# Reading a Nanobody Interface: BTB Domain-Containing Protein from *Pristionchus fissidentatus*

Target: MFYGDFQEKGKEEIELKDVSHEEFIELLYVIYPSYRPISMYTYRFIADLADRFQMKYAMDRVEEYLTRAWAVNTMQKLVVADEFRLDVLKMHCLQKYTSLKEIKALESLPEFKAFSHETKSAFCLRLLELIE

Starting nanobody, numbered straight along the chain: QVQLQESGGGLVQAGGSLRLSCAASAATFSDLNMGWYRQAPGKERAAAAAALRDGGIRAADSVKGRFTISRDNAKNTVYLQMNSLKPEDTAVYYCAAESDLYGFREYWGQGTQVTVSS

Predicted complex (target, then binder):
């Protein structure tokens, strides 16, 4: 790995902006919990950045936002929960499926087919809960 | 397939009222989250109010107490009652729908202009 060159050139040309990235990260740690709320327009890229930079605190805020967000539909929340392994959000979303018919309708959807084994297993458990 | 048709926009004096309607053609209207969004000149489209499929009602802070959303599942229609209108409420208002459980697909009306004069 080299950032060895402090130049604007380099593999992570982004590294020419490393100072600005570090400043950006410092800003996030100082102001994120108190300054800029997550919204329906920002949660996706914040989740991507939080995952990329391993920012657990930011990812926890994304999960909290999505658990209460009325402007984001359940399937969109599930995709994020599956991708980033957000178990609290995933369980919250599974409760929105309240009949066998609703879960069976997932079978043909590309998003469902792309879900991890863990998420598909969670749906199976939800199905068992509804068999009464 | 969902088709949305707004009506009720127009010019109104500050302090006045308007009622927007959105008729939806959908086989399962009651399974949709319905909402009104607005876009003022030079700004991003923003949610104003939502009537969720589970019965939940939501409104943006900027319109709480002044705007009331309601839905009539028997008529496949959602309404936005807009009271105490301010010039800042001037925008194109869009009816929107989405499936909560199944989709990344949003359905939008053509929009209706609301203009609030001082």
């Amino acid at each position: 790995m080299f950032y060895g060159d402090f130049q604007e050139k380099g593999k992570e040309e982004i590294e020419l902006k490393d100072v600005s990235h570090e400043e950006f990260i410092e800003l996030l740690y100082v102001i994120y919990p108190s300054y800029r709320p997550i919204s329906m327009y920002t949660y996706r890229f914040i989740a991507d950045l939080a995952d990329r930079f391993q920012m657990k605190y930011a990812m926890d805020r994304v999960e909290e936002y999505l658990t209460r967000a009325w402007a984001v539909n359940t399937m969109q929340k599930l995709v994020v929960a599956d991708e980033f392994r957000l178990d609290v959000l995933k369980m919250h979303c599974l409760q929105k499926y309240t009949s066998l018919k609703e879960i069976k309708a997932l079978e043909s959807l590309p998003e469902f087919k792309a879900f991890s084994h863990e998420t598909k297993s969670a749906f199976c458990l939800r199905l068992l809960e509804l068999i009464e | 397939q969902v088709q949305l048709q707004e009506s009720g926009g127009g010019l109104v004096q500050a302090g006045g009222s308007l009622r927007l309607s959105c008729a939806a053609s959908a086989a399962t209207f009651s399974d949709l989250n319905m909402g009104w969004y607005r876009q003022a000149p030079g700004k991003e489209r923003a949610a104003a109010a939502a009537a969720l499929r589970d019965g939940g009602i939501r409104a943006a802070d900027s319109v709480k107490g002044r705007f009331t959303i309601s839905r009539d599942n028997a008529k496949n229609t959602v309404y936005l009652q807009m009271n105490s209108l301010k010039p800042e409420d001037t925008a194109v208002y869009y009816c929107a729908a989405e499936s909560d459980l199944y989709g990344f697909r949003e359905y939008w009306g053509q929009g209706t202009q609301v203009t609030v004069s001082s």

Nothing here was tested at the bench: the structures and every effect on binding are a model's predictions.

## CDR3 against the helices

Round 1. Say whether Leu101Gly with Phe104Leu hurts or helps the nanobody's binding to the target.

Prediction: Hurts, by a large margin; the starting design stays the best. Leu101 had lain against the target's Thr74, Lys96, Tyr97 and Glu102, and Phe104 against Met75, Gln76, Val79 and Glu111. The modelled variant has no reliable placement, so its new contacts can't be read. Glycine, which removes a whole nonpolar side chain, is perhaps the costlier change, but the pair isn't separated.

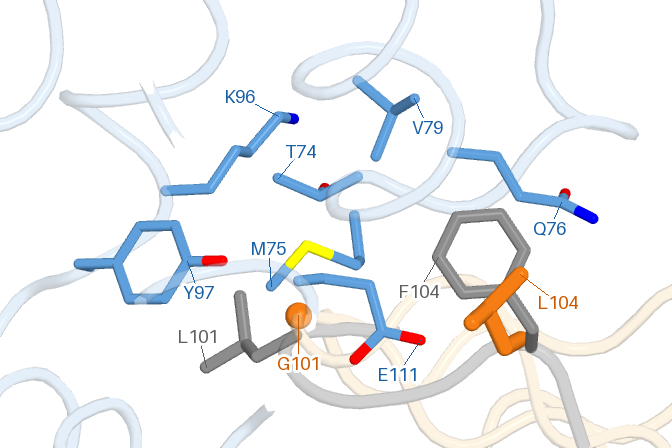
Leu101Gly and Phe104Leu, old side chains gray and new ones orange, laid onto the earlier pose near the target's Thr74, Met75, Val79 and Tyr97 in blue. The close-ups each come from a single predicted structure, whose polar contacts are dashed; the description keeps to bonds found in a majority of the models.

Round 2. Should Leu101Asn and Tyr102Asp go into the affinity-maturation round?

Prediction: No; together they seem to undermine binding badly, and the best design so far is unchanged. Tyr102 had bonded through its side chain to the backbone of the target's Glu102 and covered Ala105, Leu106 and Leu109. The variant's placement is again unreliable. A likely reason is that small polar or charged groups replace nonpolar and aromatic surface.

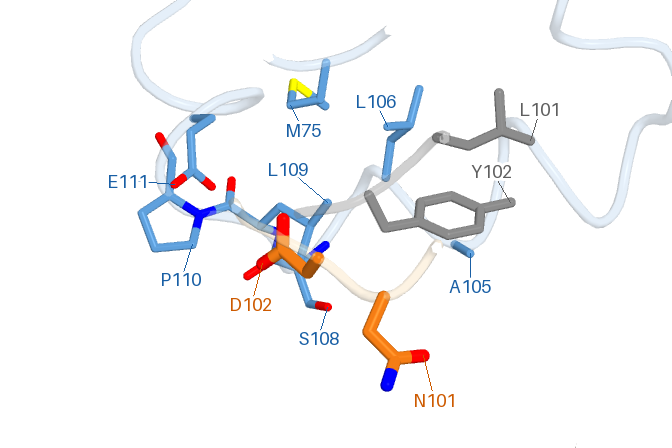
Leu101Asn and Tyr102Asp laid onto the earlier pose, with the target's Ala105, Leu106 and Leu109 among the residues drawn.

## CDR2 at Trp70, with CDR3 alongside

Round 3. I wonder if you could help me understand the effect of Ala50Lys plus Glu98Asp on how well the nanobody recognises the target.

Prediction: Recognition improves greatly, and this becomes the best design so far. Ala50 only touched the target's Trp70; Lys50 keeps that contact and adds side-chain hydrogen bonds to the backbone of Trp70 and Ala71. Asp98 stays against Asn73, as Glu98 did. Lysine's longer, polar side chain may explain part of the gain, but the whole pose also shifts, so the credit stays shared.

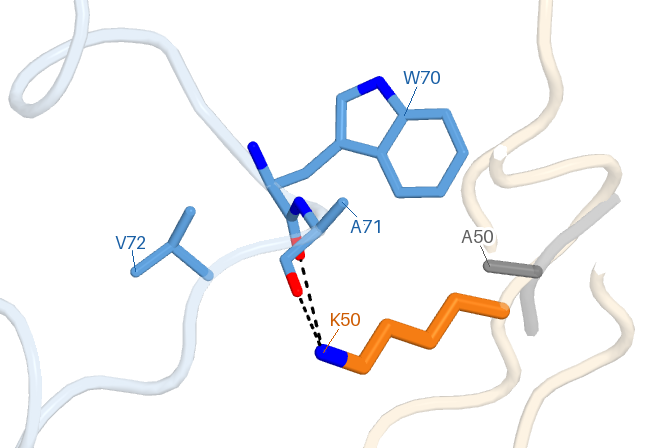
Ala50Lys beside the target's Trp70, Ala71 and Val72.

Round 4. If Arg58Ser and Leu101Ile were the only differences from the best design so far, would binding remain the same?

Prediction: Yes, it would remain about the same, so neither change is carried forward. Ser58 still meets the target's Trp70, and Ile101 keeps all of Leu101's contacts, including the backbone hydrogen bond to Tyr97. Isoleucine and leucine are similar in size and both nonpolar, which probably makes that swap easy.

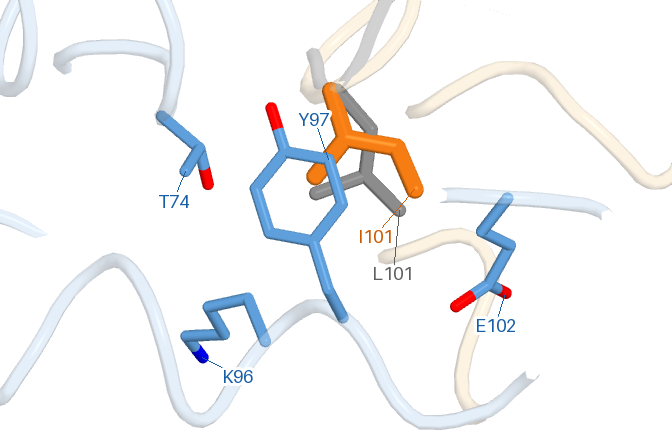
Leu101Ile beside the target's Thr74, Lys96, Tyr97 and Glu102.

Round 5. Does the pair Arg53Phe and Phe104Leu strengthen the binding of the nanobody to the target?

Prediction: Yes, it strengthens binding, and the pair joins the best design so far. Arg53 gives up a salt bridge with the target's Glu102, while Phe53 only grazes Lys96 and Glu102. Leu104 keeps Phe104's contacts with Met75, Gln76 and Glu111 and also reaches Val79. A compact nonpolar side chain seems to suit position 104, though the two changes were not tried apart.

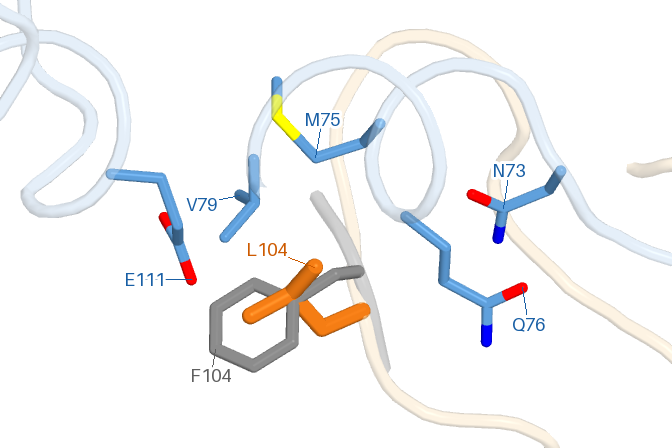
Phe104Leu beside the target's Asn73, Met75, Gln76, Val79 and Glu111.

Round 6. Could you possibly give me your verdict on Arg58Glu with Leu101Ile: a help, a hindrance, or neither for binding the target?

Prediction: Neither, really; the best design so far stays put. Glu58 still rests on the target's Trp70, and Ile101 reproduces Leu101's contacts. Elsewhere, Tyr102 loses its bond to the Glu102 backbone and Leu104 gains a backbone bond to Glu111. The contacts don't show why these shifts balance out.

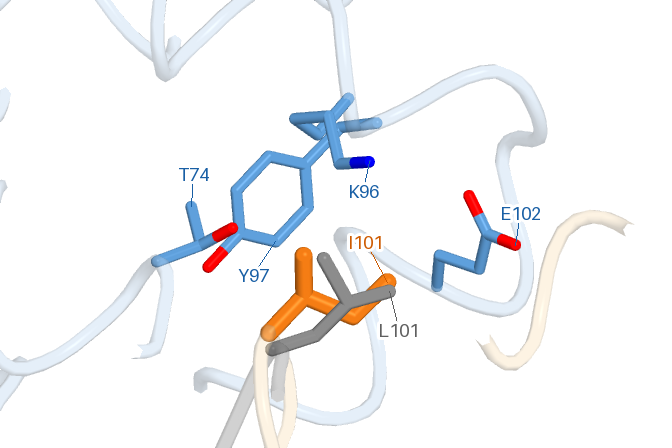
Leu101Ile beside the target's Thr74, Lys96, Tyr97 and Glu102, as modelled in this round.

Round 7. Say whether Lys50Met and Tyr102His hurt or help the nanobody's binding to the target.

Prediction: They hurt, plainly, and are left out. Met50 still covers the target's Trp70 but loses Lys50's hydrogen bonds to the backbone of Trp70 and Ala71. His102 keeps the bond to the Glu102 backbone, yet no longer reaches Leu106 and Leu109. Methionine's lack of a polar end and histidine's smaller ring may both contribute.

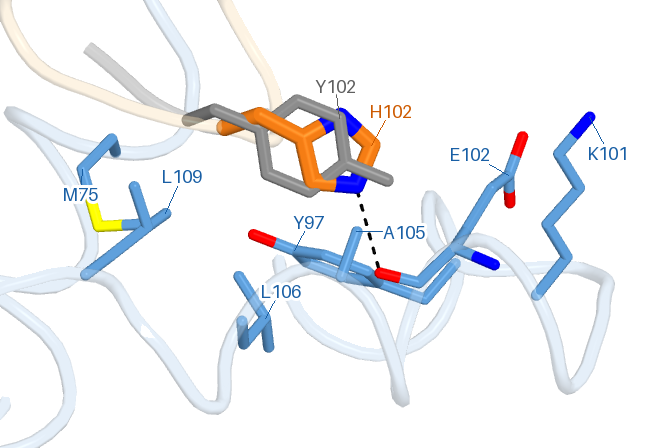
Tyr102His beside the target's Glu102, Ala105, Leu106 and Leu109.

## From Asn73 to the Val79 pocket

Round 8. Should Asp98Thr and Leu104Tyr go into the affinity-maturation round?

Prediction: No; they seem to undermine binding severely, and the best design so far stands. Asp98 had hydrogen-bonded to the target's Asn73, which Thr98 scarcely meets. Tyr104 loses Met75, Val79 and the backbone bond to Gln76. Tyrosine is larger and more polar than leucine, so it may fit this nonpolar spot poorly.

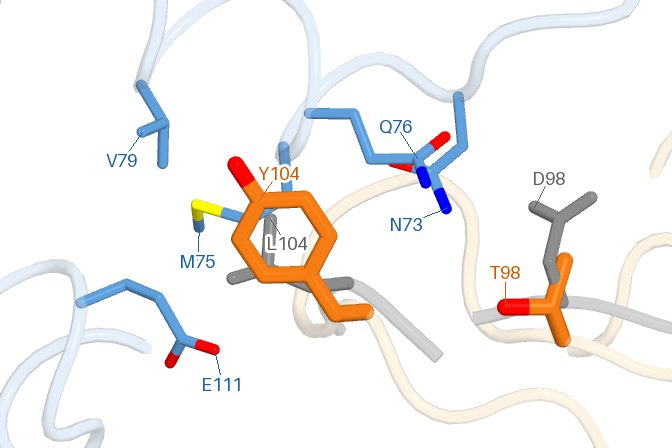
Asp98Thr and Leu104Tyr beside the target's Asn73, Met75, Gln76, Val79 and Glu111.

Round 9. I wonder if you could help me understand the effect of Asn33His and Ala59Leu on how well the nanobody recognises the target.

Prediction: Recognition suffers heavily, and neither change is kept. Asn33 had only a slight contact with the target's Asn73, which His33 loses; residue 59 grazes Trp70 before and after. Leu104 also loses Val79 and exchanges its backbone bond to Gln76 for one to Glu111. These modest differences don't fully explain so large a drop.

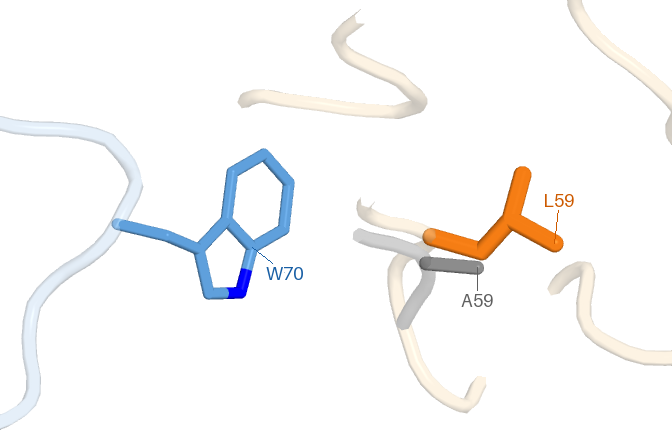
Ala59Leu beside the target's Trp70.

## The CDR3 side chains and their CDR2 neighbors

Round 10. If Tyr102Arg and Leu104Arg were the only differences from the best design so far, would binding remain the same?

Prediction: No, it would decrease sharply, so the best design so far is untouched. The pose moves, and neither arginine holds a lasting contact with the target. Tyr102's place by Ala105, Leu106 and Leu109 and Leu104's by Met75 and Val79 are both empty. Charged side chains probably suit these largely nonpolar surfaces badly.

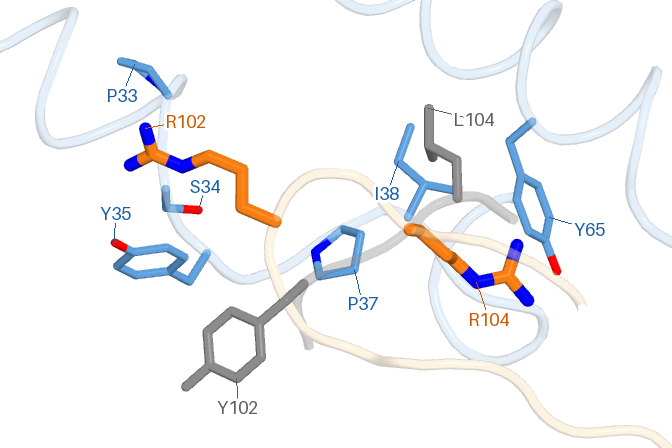
Tyr102Arg and Leu104Arg, with the old nanobody laid onto the new pose near the target's Tyr35, Pro37, Ile38 and Tyr65.

Round 11. Does combining Leu101Pro with Leu104Trp strengthen the binding of the nanobody to the target?

Prediction: No, binding gets much weaker, and both changes are dropped. Leu101 had touched the target's Thr74, Lys96, Tyr97 and Glu102; Leu104 had filled the space by Met75, Gln76, Val79 and Glu111. The variant can't be placed dependably. Tryptophan's far greater bulk may be part of the problem, but proline's share is unknown.

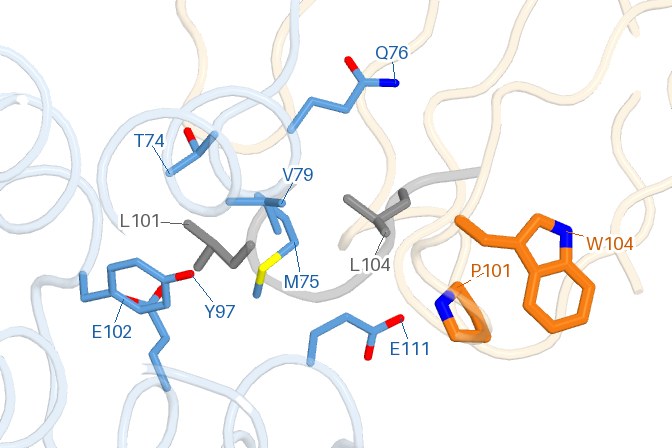
Leu101Pro and Leu104Trp laid onto the earlier pose, near the target's Met75, Val79, Tyr97 and Glu102.

Round 12. Could you possibly give me your verdict on Arg58Val with Leu101Lys: a help, a hindrance, or neither for binding the target?

Prediction: A hindrance, and a large one; the best design so far holds. Arg58 had rested on the target's Trp70, and Leu101 had lain partly against Lys96. The model finds no trustworthy arrangement for the variant. Lys101 would bring a positive charge towards the positive Lys96, a plausible source of trouble, though Val58 can't be cleared.

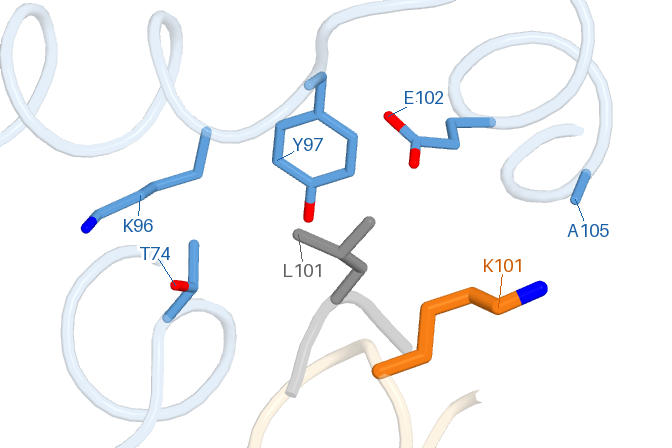
Leu101Lys laid onto the earlier pose, near the target's Lys96, Tyr97 and Glu102.

Round 13. Say whether Lys50Ala and Leu104Tyr hurt or help the nanobody's binding to the target.

Prediction: They hurt, severely, and are not carried forward. Lys50's side chain had bonded to the backbone of the target's Trp70 and Ala71, which alanine's short, nonpolar one cannot do. Leu104 had sat among Met75, Gln76, Val79 and Glu111. With no dependable pose for the variant, the shares of the two changes stay unresolved.

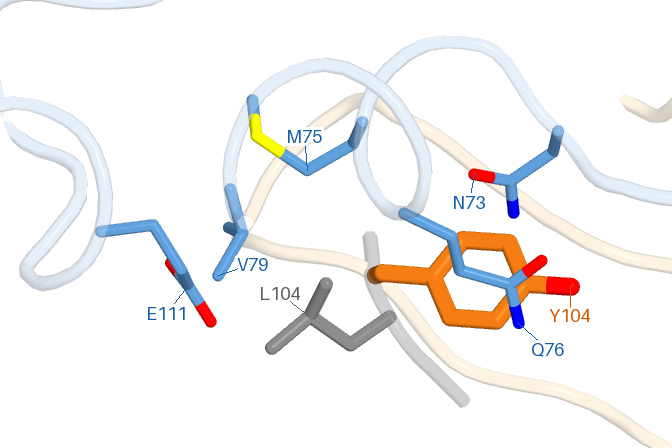
Leu104Tyr laid onto the earlier pose, near the target's Met75, Gln76, Val79 and Glu111.

## The edges of CDR3

Round 14. Should Ser99Asn and Glu106Asn go into the affinity-maturation round?

Prediction: Yes; they seem to boost binding, and together they enter the best design so far. Asn99 grazes the target's Asn73 just as Ser99 did, and Asn106 keeps Glu106's hydrogen bond to Gln76. The listed contacts are the same before and after, so they don't explain the gain.

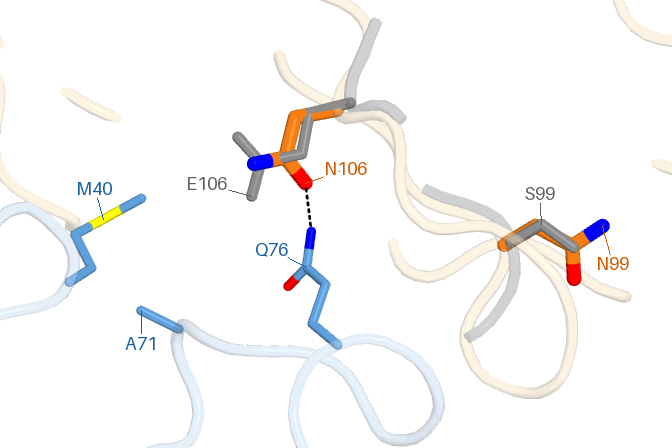
Ser99Asn and Glu106Asn near the target's Met40, Ala71 and Gln76.

Round 15. I wonder if you could help me understand the effect of Ile57Thr and Leu104Tyr on how well the nanobody recognises the target.

Prediction: Recognition suffers, and the best design so far remains. Residue 57 has no lasting target contact in either version. Tyr104 keeps the backbone bond to the target's Gln76 and still meets Val79 and Glu111, but loses Met75. Tyrosine's extra size and polarity may again be a poor match here.

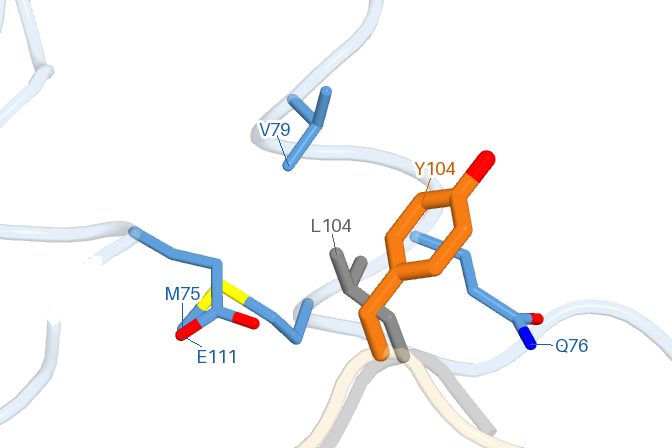
Leu104Tyr beside the target's Met75, Gln76, Val79 and Glu111.

Round 16. If Asp98Leu and Tyr102Phe were the only differences from the best design so far, would binding remain the same?

Prediction: No, it would decrease greatly, so both are set aside. Asp98 had hydrogen-bonded to the target's Asn73, and Tyr102 to the backbone of Glu102. Leucine and phenylalanine have nonpolar side chains that can't make those bonds, a likely contributor. The variant's own pose is too uncertain to say more.

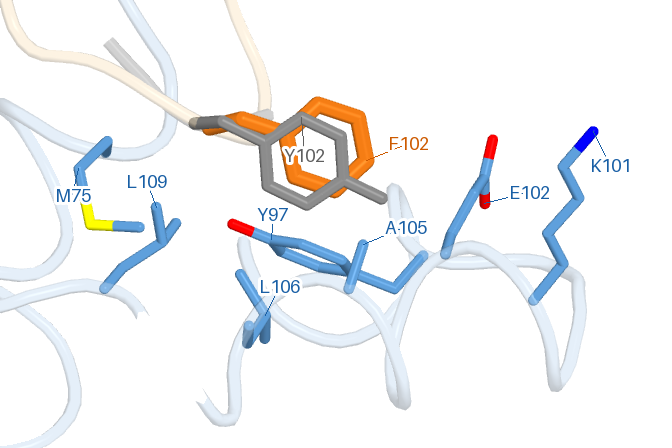
Tyr102Phe near the target's Glu102, Ala105, Leu106 and Leu109.

Round 17. Does the pair Phe53Arg and Asp100Asn strengthen the binding of the nanobody to the target?

Prediction: No, binding gets far weaker, and the best design so far is kept. Arg53 regains a salt bridge with the target's Glu102, but Asn100 retains only one of Asp100's interactions, a hydrogen bond to Thr74. The backbone pairing with Thr74 and Met75 is gone. Losing aspartate's charge may matter, and the salt bridge evidently doesn't compensate.

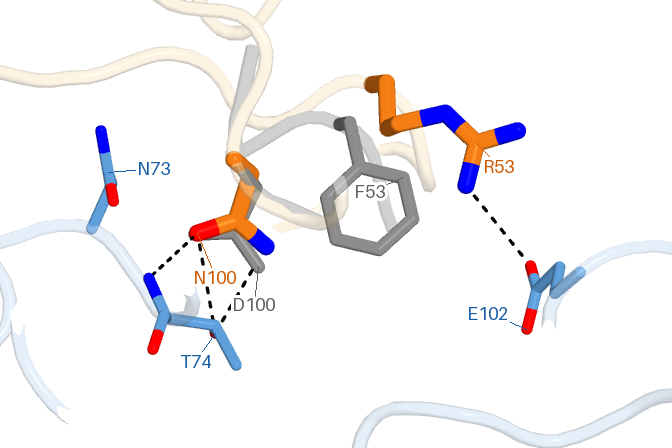
Phe53Arg and Asp100Asn beside the target's Asn73, Thr74 and Glu102.

## The whole interface

The best design overall is the one from round 14, predicted to bind far better than the start. It carries Ala50Lys, Arg53Phe, Glu98Asp, Ser99Asn, Phe104Leu and Glu106Asn.

Final nanobody: QVQLQESGGGLVQAGGSLRLSCAASAATFSDLNMGWYRQAPGKERAAAAKALFDGGIRAADSVKGRFTISRDNAKNTVYLQMNSLKPEDTAVYYCAADNDLYGLRNYWGQGTQVTVSS

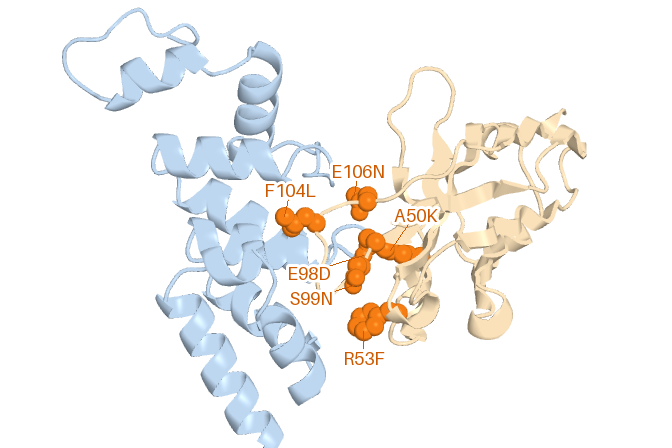
The whole final complex, target pale blue and nanobody pale orange, with the side chains that differ from the start as orange spheres.

## What this target wants from a binder

The predictions favor a CDR3 that does most of the work. Position 101 wants a mid-sized nonpolar side chain: leucine and isoleucine serve equally, while glycine, asparagine, proline and lysine all appear in pairs that fall sharply. Position 102 wants tyrosine, which joins an aromatic ring to a polar group; every replacement tried came in a losing pair. Position 104 favors leucine, with tyrosine, tryptophan and arginine best avoided.

Aspartate is favored at 98, facing the target's Asn73, and at 100, facing Thr74. In CDR2, lysine at 50 suits the Trp70 and Ala71 backbone better than alanine or methionine seem to. Position 58 looks tolerant, since serine and glutamate cost nothing, though valine came in a failing pair. At 53, the predictions lean towards phenylalanine over a salt bridge to Glu102.

Since every round changed two residues, these remain leanings rather than proofs. The gain that came with asparagine at 99 and 106 is still unexplained.